Changes to a minibinder against a bacterial isochorismatase family protein

An arginine on a loop was the most distinctive residue of the binding site on this target, a bacterial isochorismatase family protein. Its side chain offered a positive charge, hydrogen bond donors and a flat face for packing. The binder was a helical minibinder of 77 residues. Nothing was measured experimentally; all structures and binding effects were computational predictions.

Target sequence: MTTENTQLVILDIQGKLSQIVYKSEEVLHNSRILIEGSKLLELPIIWVEQMPDKLGTTHPVIAEILEGKTSVKKSSFSAWSNAEFRKELRANNCKHVLLIGIETHICIYQTALDLLAEGYEVSVIADAVSSRTESNKLIGLTMLRDAGATLLSTEAALFALLRTAEHPQFKEIARLVK

Starting binder sequence: HLSDDENAYIFYDIYFLLFGAMEQYHPRGGTEEAKQAAIDLARELVAQLDEEYREQILDVIEDLIEQFGDEDLKQLL

Folding the sequences together gives this model.
Amino acid sequence: MTTENTQLVILDIQGKLSQIVYKSEEVLHNSRILIEGSKLLELPIIWVEQMPDKLGTTHPVIAEILEGKTSVKKSSFSAWSNAEFRKELRANNCKHVLLIGIETHICIYQTALDLLAEGYEVSVIADAVSSRTESNKLIGLTMLRDAGATLLSTEAALFALLRTAEHPQFKEIARLVK
Amino acid sequence: HLSDDENAYIFYDIYFLLFGAMEQYHPRGGTEEAKQAAIDLARELVAQLDEEYREQILDVIEDLIEQFGDEDLKQLL
């Protein structure tokens, strides 16, 4: 996993659901850190929303740092089922995919399965995903690891991308995760 | 009356229940019996919602009917 071969996918951090998932404030906080870190490291970012006209738009804390981007709007659990998502993902030409969002055991899980089946390497950021219950989050994380995804924390992912303290962005990334 | 969080929890239960049944039925080989069981449970859950949330979920159900081209969900309207 390198800054040159990694892209970030943000799934469905929307409406009231983003406020009622288990440890929702932690998810929003870590998602924001990862998105800002990804922007500093110049990773491609794909922003995905599930039927936002009906389920609400992306949480303002996340949407404000995605200013200038347009979301891919899906009506499937897996983002891979959406043709616009597949087109953007392929165009980025990054074999490593970082996944964040909700719900861990539904949209995250099914998207990860499809990406793994297509030959992508998938890392799920365990402190930036959640479900409406702790139990479903933990079950989802277990299913993801059993399917061949890697589980990382936000901090672990950013430092894995930096590789050394000599990276030009090291100090700014370290400041984000404090 | 339910709290806003309780209404929202039930709203998303209905959505994921019905969408999961439809997606499994059409692309993943679900059964008519499984679909009907999901519809029956959804009916009970819709009845628990406060009016504002009930109106919203019925609007979402109409979109699901259009998306999947499936007339059985009309039982919920």

Helix 1 of the binder supplied most of the starting interface. Its Tyr9, Tyr12, Asp13 and Phe16 surrounded the target's arginine, Arg132, while its Asp4 and Asp5 paired with target Lys16. Binder Tyr15 hydrogen-bonded to target Gln50, and binder Phe19 lay against the target loop from Ser75 to Phe77. From helix 3, Asp59 and Asp63 formed salt bridges with target Lys54. In each round a script changed the parent, meaning the best binder design up to that point.

1. Bearing the p.Val60Trp substitution, the binder was predicted to bind with about the same strength, and the parent was kept. Val60, on helix 3, had only grazed target Lys54. The tryptophan variant could not be placed reliably on the target, so it remained unclear whether the much larger ring found anything to rest on.

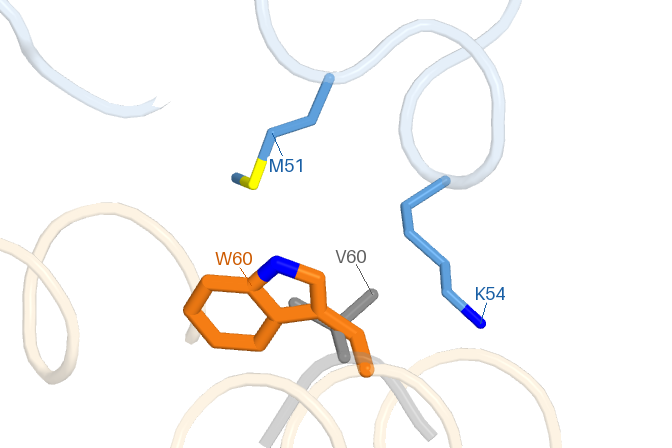
The p.Val60Trp change, with the old side chain in gray, the new one in orange, and target Met51 and Lys54 in blue. Only one of the repeated predictions is pictured each time, with dashes for its possible hydrogen bonds; the description keeps to bonds found in a majority of the models.

2. With p.Tyr12Leu, p.Glu23Lys and p.Gln67Thr, the binder was predicted to grip the target worse, and the changes were dropped. Tyr12 had packed against target Lys16, Leu17 and Arg132 and hydrogen-bonded to the backbone of Leu55. Binder Glu23 and Gln67 had only brushed the target's Ser75 to Phe77 loop. Losing the well-connected aromatic ring was a plausible cause, but the changes came together and the variant's pose was uncertain.

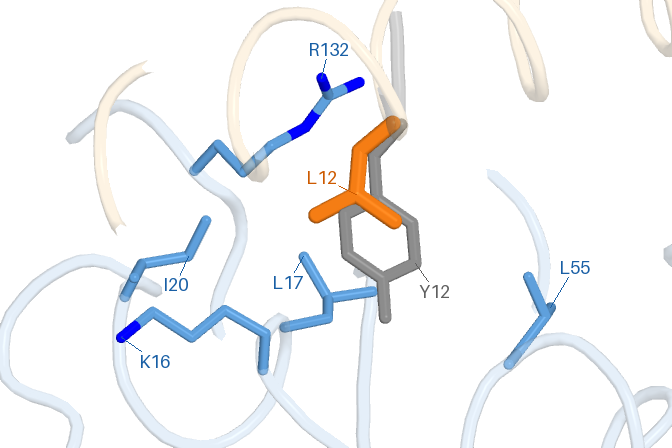
The p.Tyr12Leu change beside target Lys16, Leu17, Ile20, Leu55 and Arg132.

3. With p.Glu23Asn, p.Gln56Glu and p.Asp63Tyr, the modelled association seemed to hold, and the parent stayed. Binder position 63 lost its salt bridge to target Lys54, but the tyrosine still packed on that lysine and also reached target Met51. Neither Asn23 nor Glu56 of the binder made a lasting contact. The added packing may have offset the lost charge pair, or that pair may have been worth little.

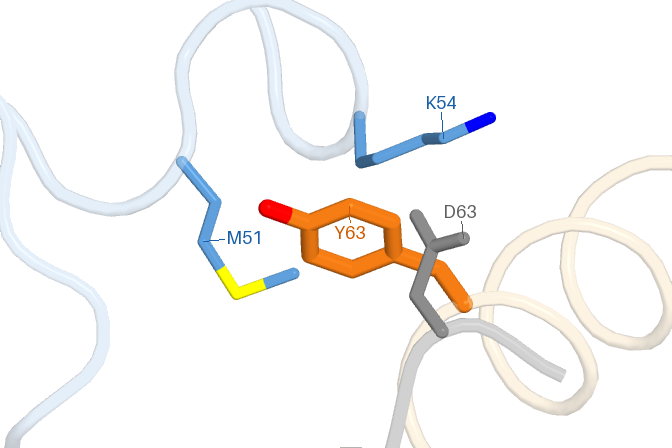
The p.Asp63Tyr change beside target Met51 and Lys54.

4. In the variant with p.Tyr9Val and p.Phe11Arg, the binder's predicted hold on the target was weaker, and neither change was kept. On helix 1, Tyr9 had rested against target Arg132 and Thr133, and Phe11 had lightly touched target Leu55. No dependable pose emerged for the variant. Valine generally suits helices poorly, and the arginine brought a positive charge near target Leu55 and Lys54, so either could have contributed.

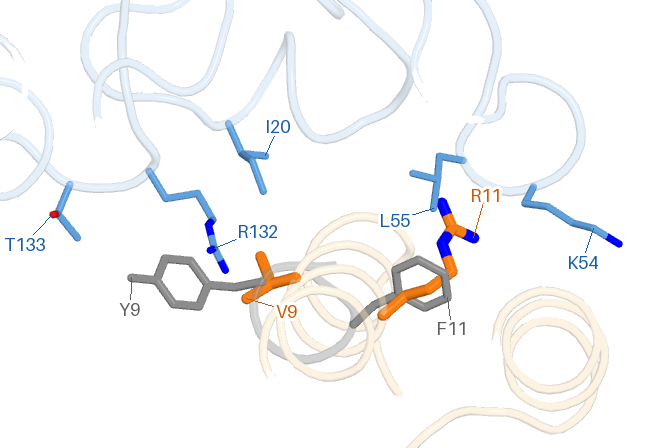
The p.Tyr9Val and p.Phe11Arg changes with target Ile20, Lys54, Leu55, Arg132 and Thr133.

5. For p.Gly20Leu, no effect on affinity was expected, and the parent was retained. Gly20, on helix 1, had sat at the edge of contact with target Phe77. Leucine offered far more hydrophobic surface but formed no consistent contact, which suggested that the added bulk was poorly placed to reach the ring.

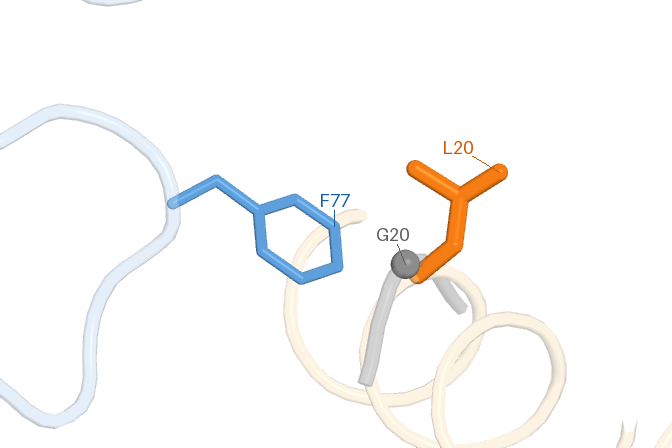
The p.Gly20Leu change near target Phe77.

6. Bearing the p.Tyr9Asn substitution, the binder was predicted to bind more strongly, and it became the parent. Where tyrosine had packed on target Arg132 and Thr133, asparagine hydrogen-bonded to Arg132, including through the backbone. Nearby, binder Tyr12 gained a hydrogen bond to the backbone of target Leu17 and stopped packing on Arg132. A short amide apparently suited this polar loop better than a bulky ring did.

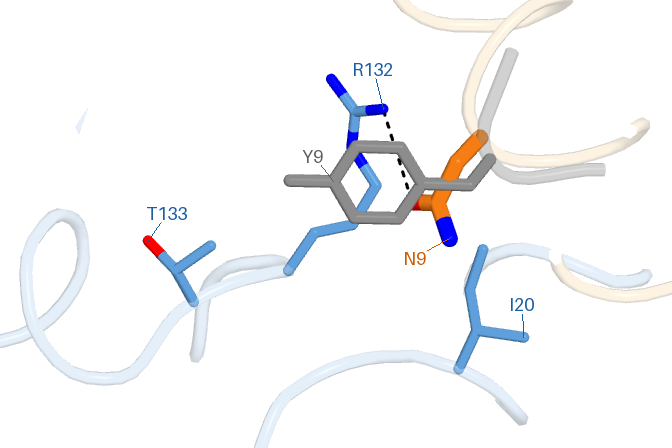
The p.Tyr9Asn change beside target Ile20, Arg132 and Thr133.

7. With p.Ala8Glu, p.Phe16Leu and p.Phe19Tyr, the binder's computed grip was far worse, and the parent stood. All three positions lay on the binding face of helix 1. Ala8 had packed on target Lys16, Phe16 on target Phe77 and Ile106, and Phe19 along target Ser75 to Phe77. Glutamate may have crowded a close approach, or leucine may have underfilled a hydrophobic patch. The variant had no trustworthy pose, and this round did not separate the changes.

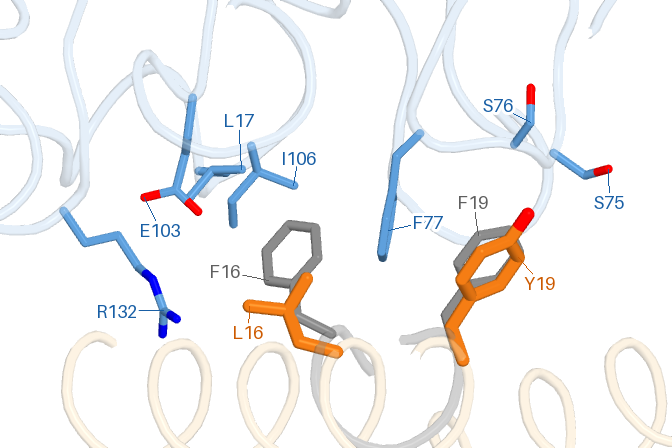
The p.Phe19Tyr and p.Phe16Leu changes with target residues including Leu17, Ser75, Phe77 and Ile106.

8. With p.Tyr12Lys, the modelled association seemed to deteriorate sharply, and the change was discarded. In the parent, Tyr12 had packed on target Leu17 and hydrogen-bonded to its backbone. The lysine's contacts could not be determined with confidence. The likely difficulty was that it removed a broad ring from a hydrophobic contact while placing a positive charge near target Lys16 and Arg132.

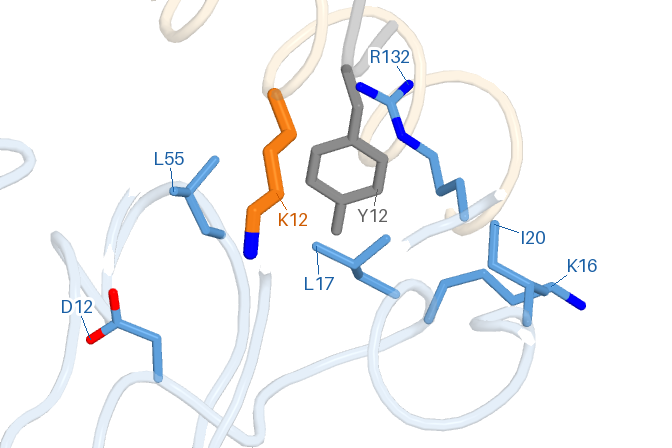
The binder's p.Tyr12Lys change among target Asp12, Lys16, Leu17, Ile20, Leu55 and Arg132.

9. In the p.Val46Ile variant, the binder's predicted hold was essentially unchanged, so the parent remained. Position 46 lay on helix 2, and neither of these similar hydrophobic side chains engaged the target. Binder Tyr12 regained its packing on target Arg132, without evident benefit.

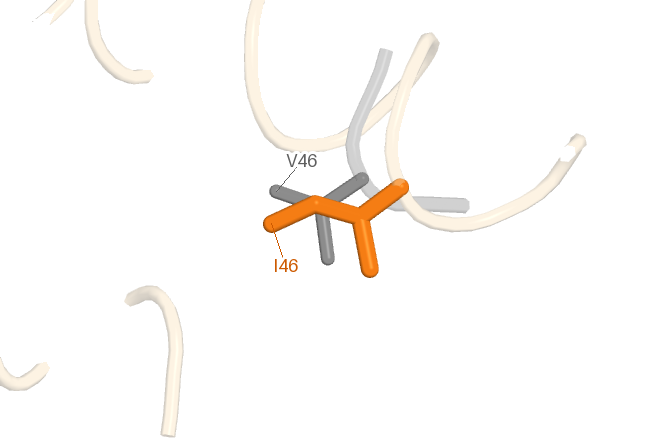
The p.Val46Ile change, with no target residue close enough to be drawn.

10. The computed effect of p.Phe19Tyr on affinity was negligible, and the change was not adopted. Tyrosine kept the packing on target Ser76 and Phe77 but not on Ser75, and binder Gln67 lost a hydrogen bond to the Ser75 backbone. Because this change was tolerated alone in the same parent, the large loss in round 7 probably involved p.Ala8Glu, p.Phe16Leu or an interaction among the changes.

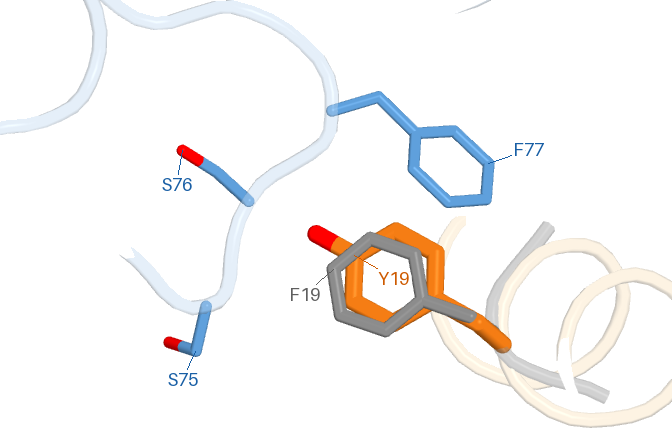
The p.Phe19Tyr change beside target Ser75, Ser76 and Phe77.

11. Bearing the p.Asp13Glu substitution, the binder was expected to bind about as strongly as the parent, which was kept. Both acids formed a salt bridge from helix 1 to target Arg132. The long, flexible arginine could presumably accommodate a partner extended by one methylene group.

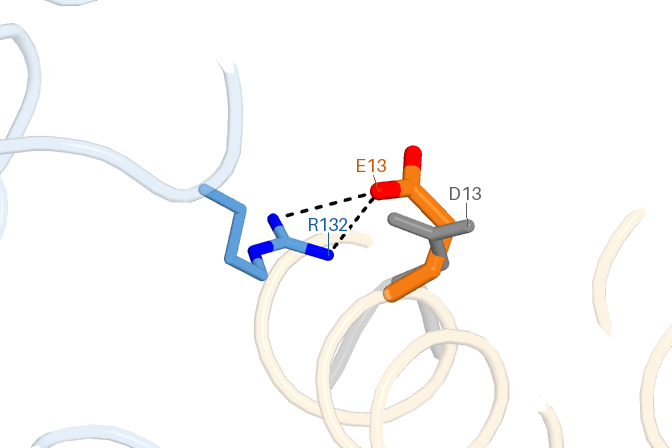
The p.Asp13Glu change beside target Arg132.

12. With p.Leu41Arg and p.Leu64Met, the binder was predicted to grip the target far better, and both changes were carried forward. Neither position 41 on helix 2 nor position 64 on helix 3 made a sustained target contact, before or after. Elsewhere, binder Tyr12 gained packing on target Arg132, as it had without benefit in round 9, and binder Glu23 gained packing on target Phe77. The helices may have settled differently, but the contacts did not explain so large a gain, and neither change was tested alone.

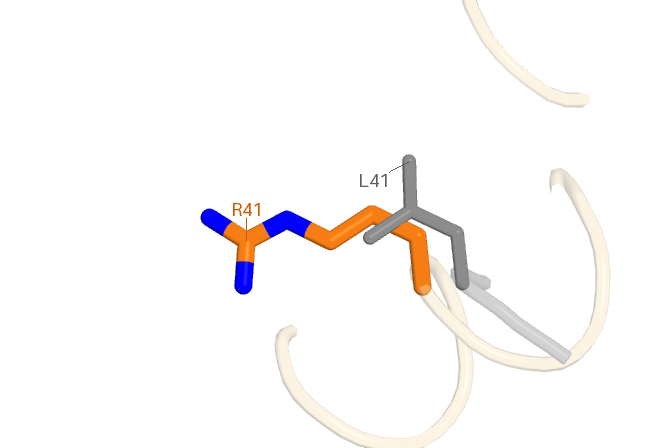
The p.Leu41Arg change, with no target residue near enough to be shown.

13. With p.Phe19Gln, the modelled association seemed to improve, and this variant became the parent. Phenylalanine had lain against target Ser75, Ser76 and Phe77. Glutamine kept the contact with Phe77 and hydrogen-bonded to the backbone of Ser75, while binder Gln67 gained a hydrogen bond to the same serine. An amide able to satisfy the loop's polar groups appeared to fit better than either aromatic side chain tried here.

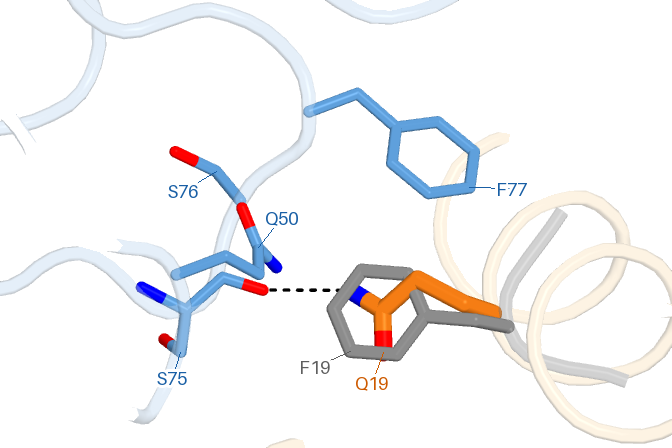
The p.Phe19Gln change with target Gln50, Ser75, Ser76 and Phe77.

14. In the p.Tyr53Trp variant, the binder's computed hold was about the same, and the parent was retained. Tyr53, on helix 3, had made no persistent contact, and the larger tryptophan only just reached target Lys16. So glancing a touch on a flexible side chain probably buried too little surface to matter.

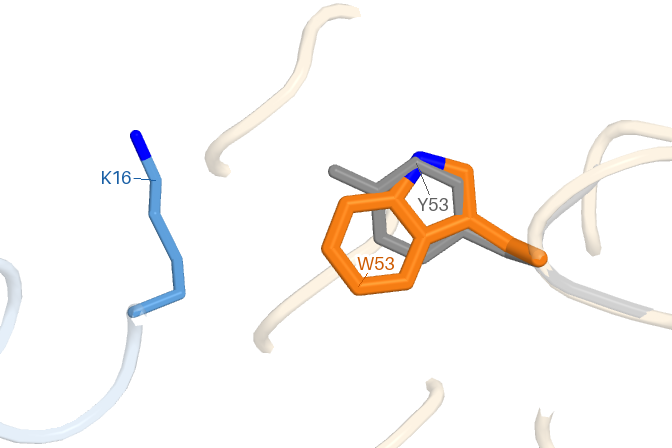
The p.Tyr53Trp change near target Lys16.

15. The predicted effect on affinity of p.Pro27Asn, p.Val46Ile and p.Asp63Ala was beneficial, and all three passed into the parent. Binder Asp63 had packed on target Lys54 and formed a salt bridge with it, whereas alanine merely skimmed target Met51 and Lys54. Binder positions 27 and 46 had no regular contact in either form, so the contacts did not account for the gain. Alanine favors helices more than aspartate does, and replacing proline may have relaxed the end of helix 1, but no single change could be credited. As in round 3, the salt bridge from position 63 looked dispensable.

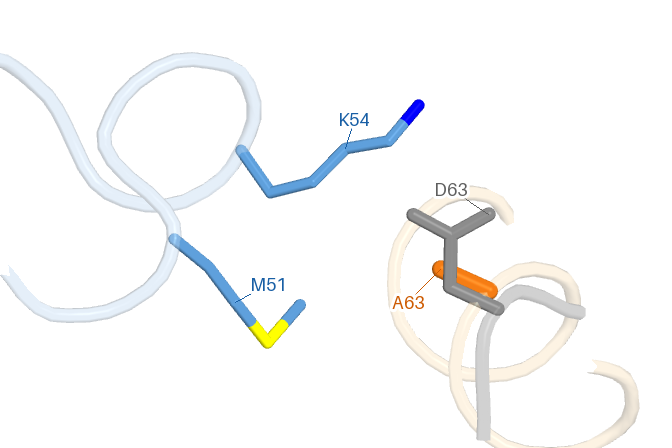
The p.Asp63Ala change beside target Met51 and Lys54.

16. Bearing the p.Tyr12Phe substitution, the binder was predicted to bind with much the same strength, and tyrosine stayed in the parent. Phenylalanine still packed on target Leu17 and Arg132, although it gave up the contacts with target Lys16 and Ile20 and the hydrogen bond to the Leu17 backbone. Set beside the lysine of round 8, and less cleanly the leucine of round 2, this suggested that the ring mattered more than its hydroxyl.

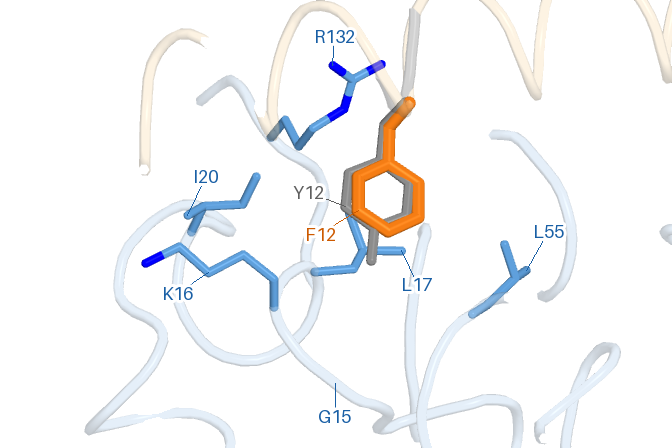
The p.Tyr12Phe change among target Gly15, Lys16, Leu17, Ile20, Leu55 and Arg132.

17. With p.Asp13Trp and p.Glu23Val, the binder was predicted to grip the target far worse, and both changes were rejected. Tryptophan replaced the salt bridge to target Arg132 with a marginal touch, and binder Asn9 lost its hydrogen bonds to that arginine. Valine kept neither Glu23's packing on target Phe77 nor its hydrogen bond to the Phe77 backbone. Binder Tyr12 switched its hydrogen bond from the backbone of target Leu17 to that of Leu55, while binder Asp5 and Val60 gained packing on target Ile20 and Lys54, respectively. The binder seemed to have shifted as its polar links to both loops gave way, though each change's share was unknown.

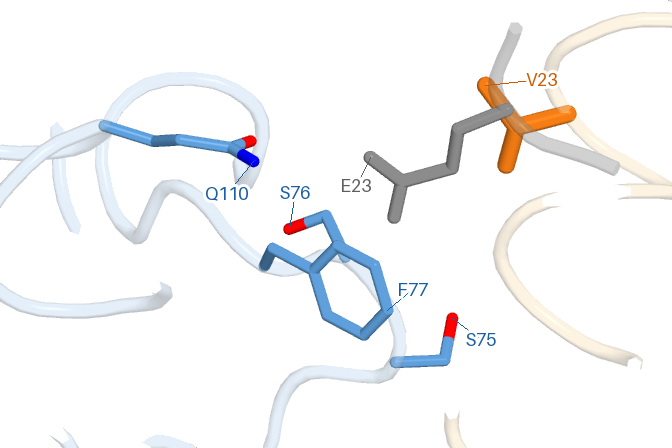
The p.Glu23Val change with target Ser75, Ser76, Phe77 and Gln110.

The best design overall was the parent established in round 15. It carried p.Tyr9Asn, p.Phe19Gln, p.Pro27Asn, p.Leu41Arg, p.Val46Ile, p.Asp63Ala and p.Leu64Met. It was predicted to bind far better than the starting design, and its interface was modelled with confidence.

Final binder sequence: HLSDDENANIFYDIYFLLQGAMEQYHNRGGTEEAKQAAIDRARELIAQLDEEYREQILDVIEAMIEQFGDEDLKQLL

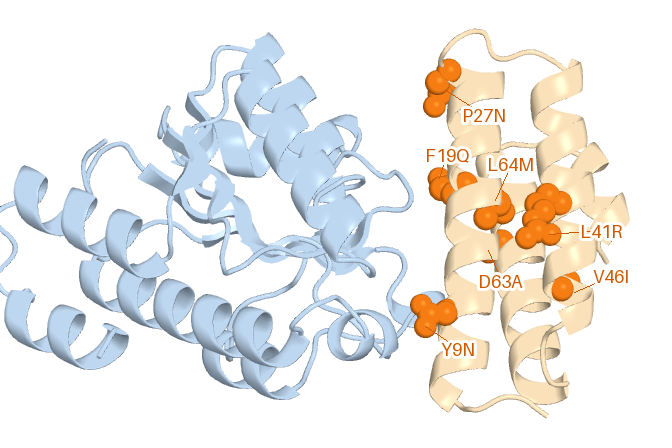
The whole final complex, with the target in pale blue, the binder in pale orange, and side chains that differ from the start as orange spheres.

The predictions favored a binder helix with an aromatic center and polar side chains facing the target's loops. Binder position 12 did best with a ring, tyrosine or phenylalanine, against target Leu17 and Arg132. Beside it, binder Phe16 covered target Leu17, Phe77, Glu103 and Ile106, and the small Ala8 lay against target Lys16, although neither was changed alone. Target Arg132 was best served by asparagine at binder position 9 and an acid of either length at 13. The target's Ser75 to Phe77 loop favored glutamine at binder position 19, accompanied by hydrogen bonds from binder Glu23 and Gln67.

Other contacts in the final model went untested: binder Asp4 and Asp5 with target Lys16, Tyr15 with target Gln50 and Leu55, Arg28 with target Gln110, and Asp59 with target Lys54. Added bulk at binder positions 20, 53 and 60 brought no predicted benefit, whereas the paired changes at 41 and 64 showed that positions outside the interface deserved attention. The predictions argued most directly against lysine at binder position 12. From combined changes, they also argued against valine at 9 with arginine at 11, glutamate at 8 with a smaller side chain at 16, and hydrophobic replacements for the acids at 13 and 23.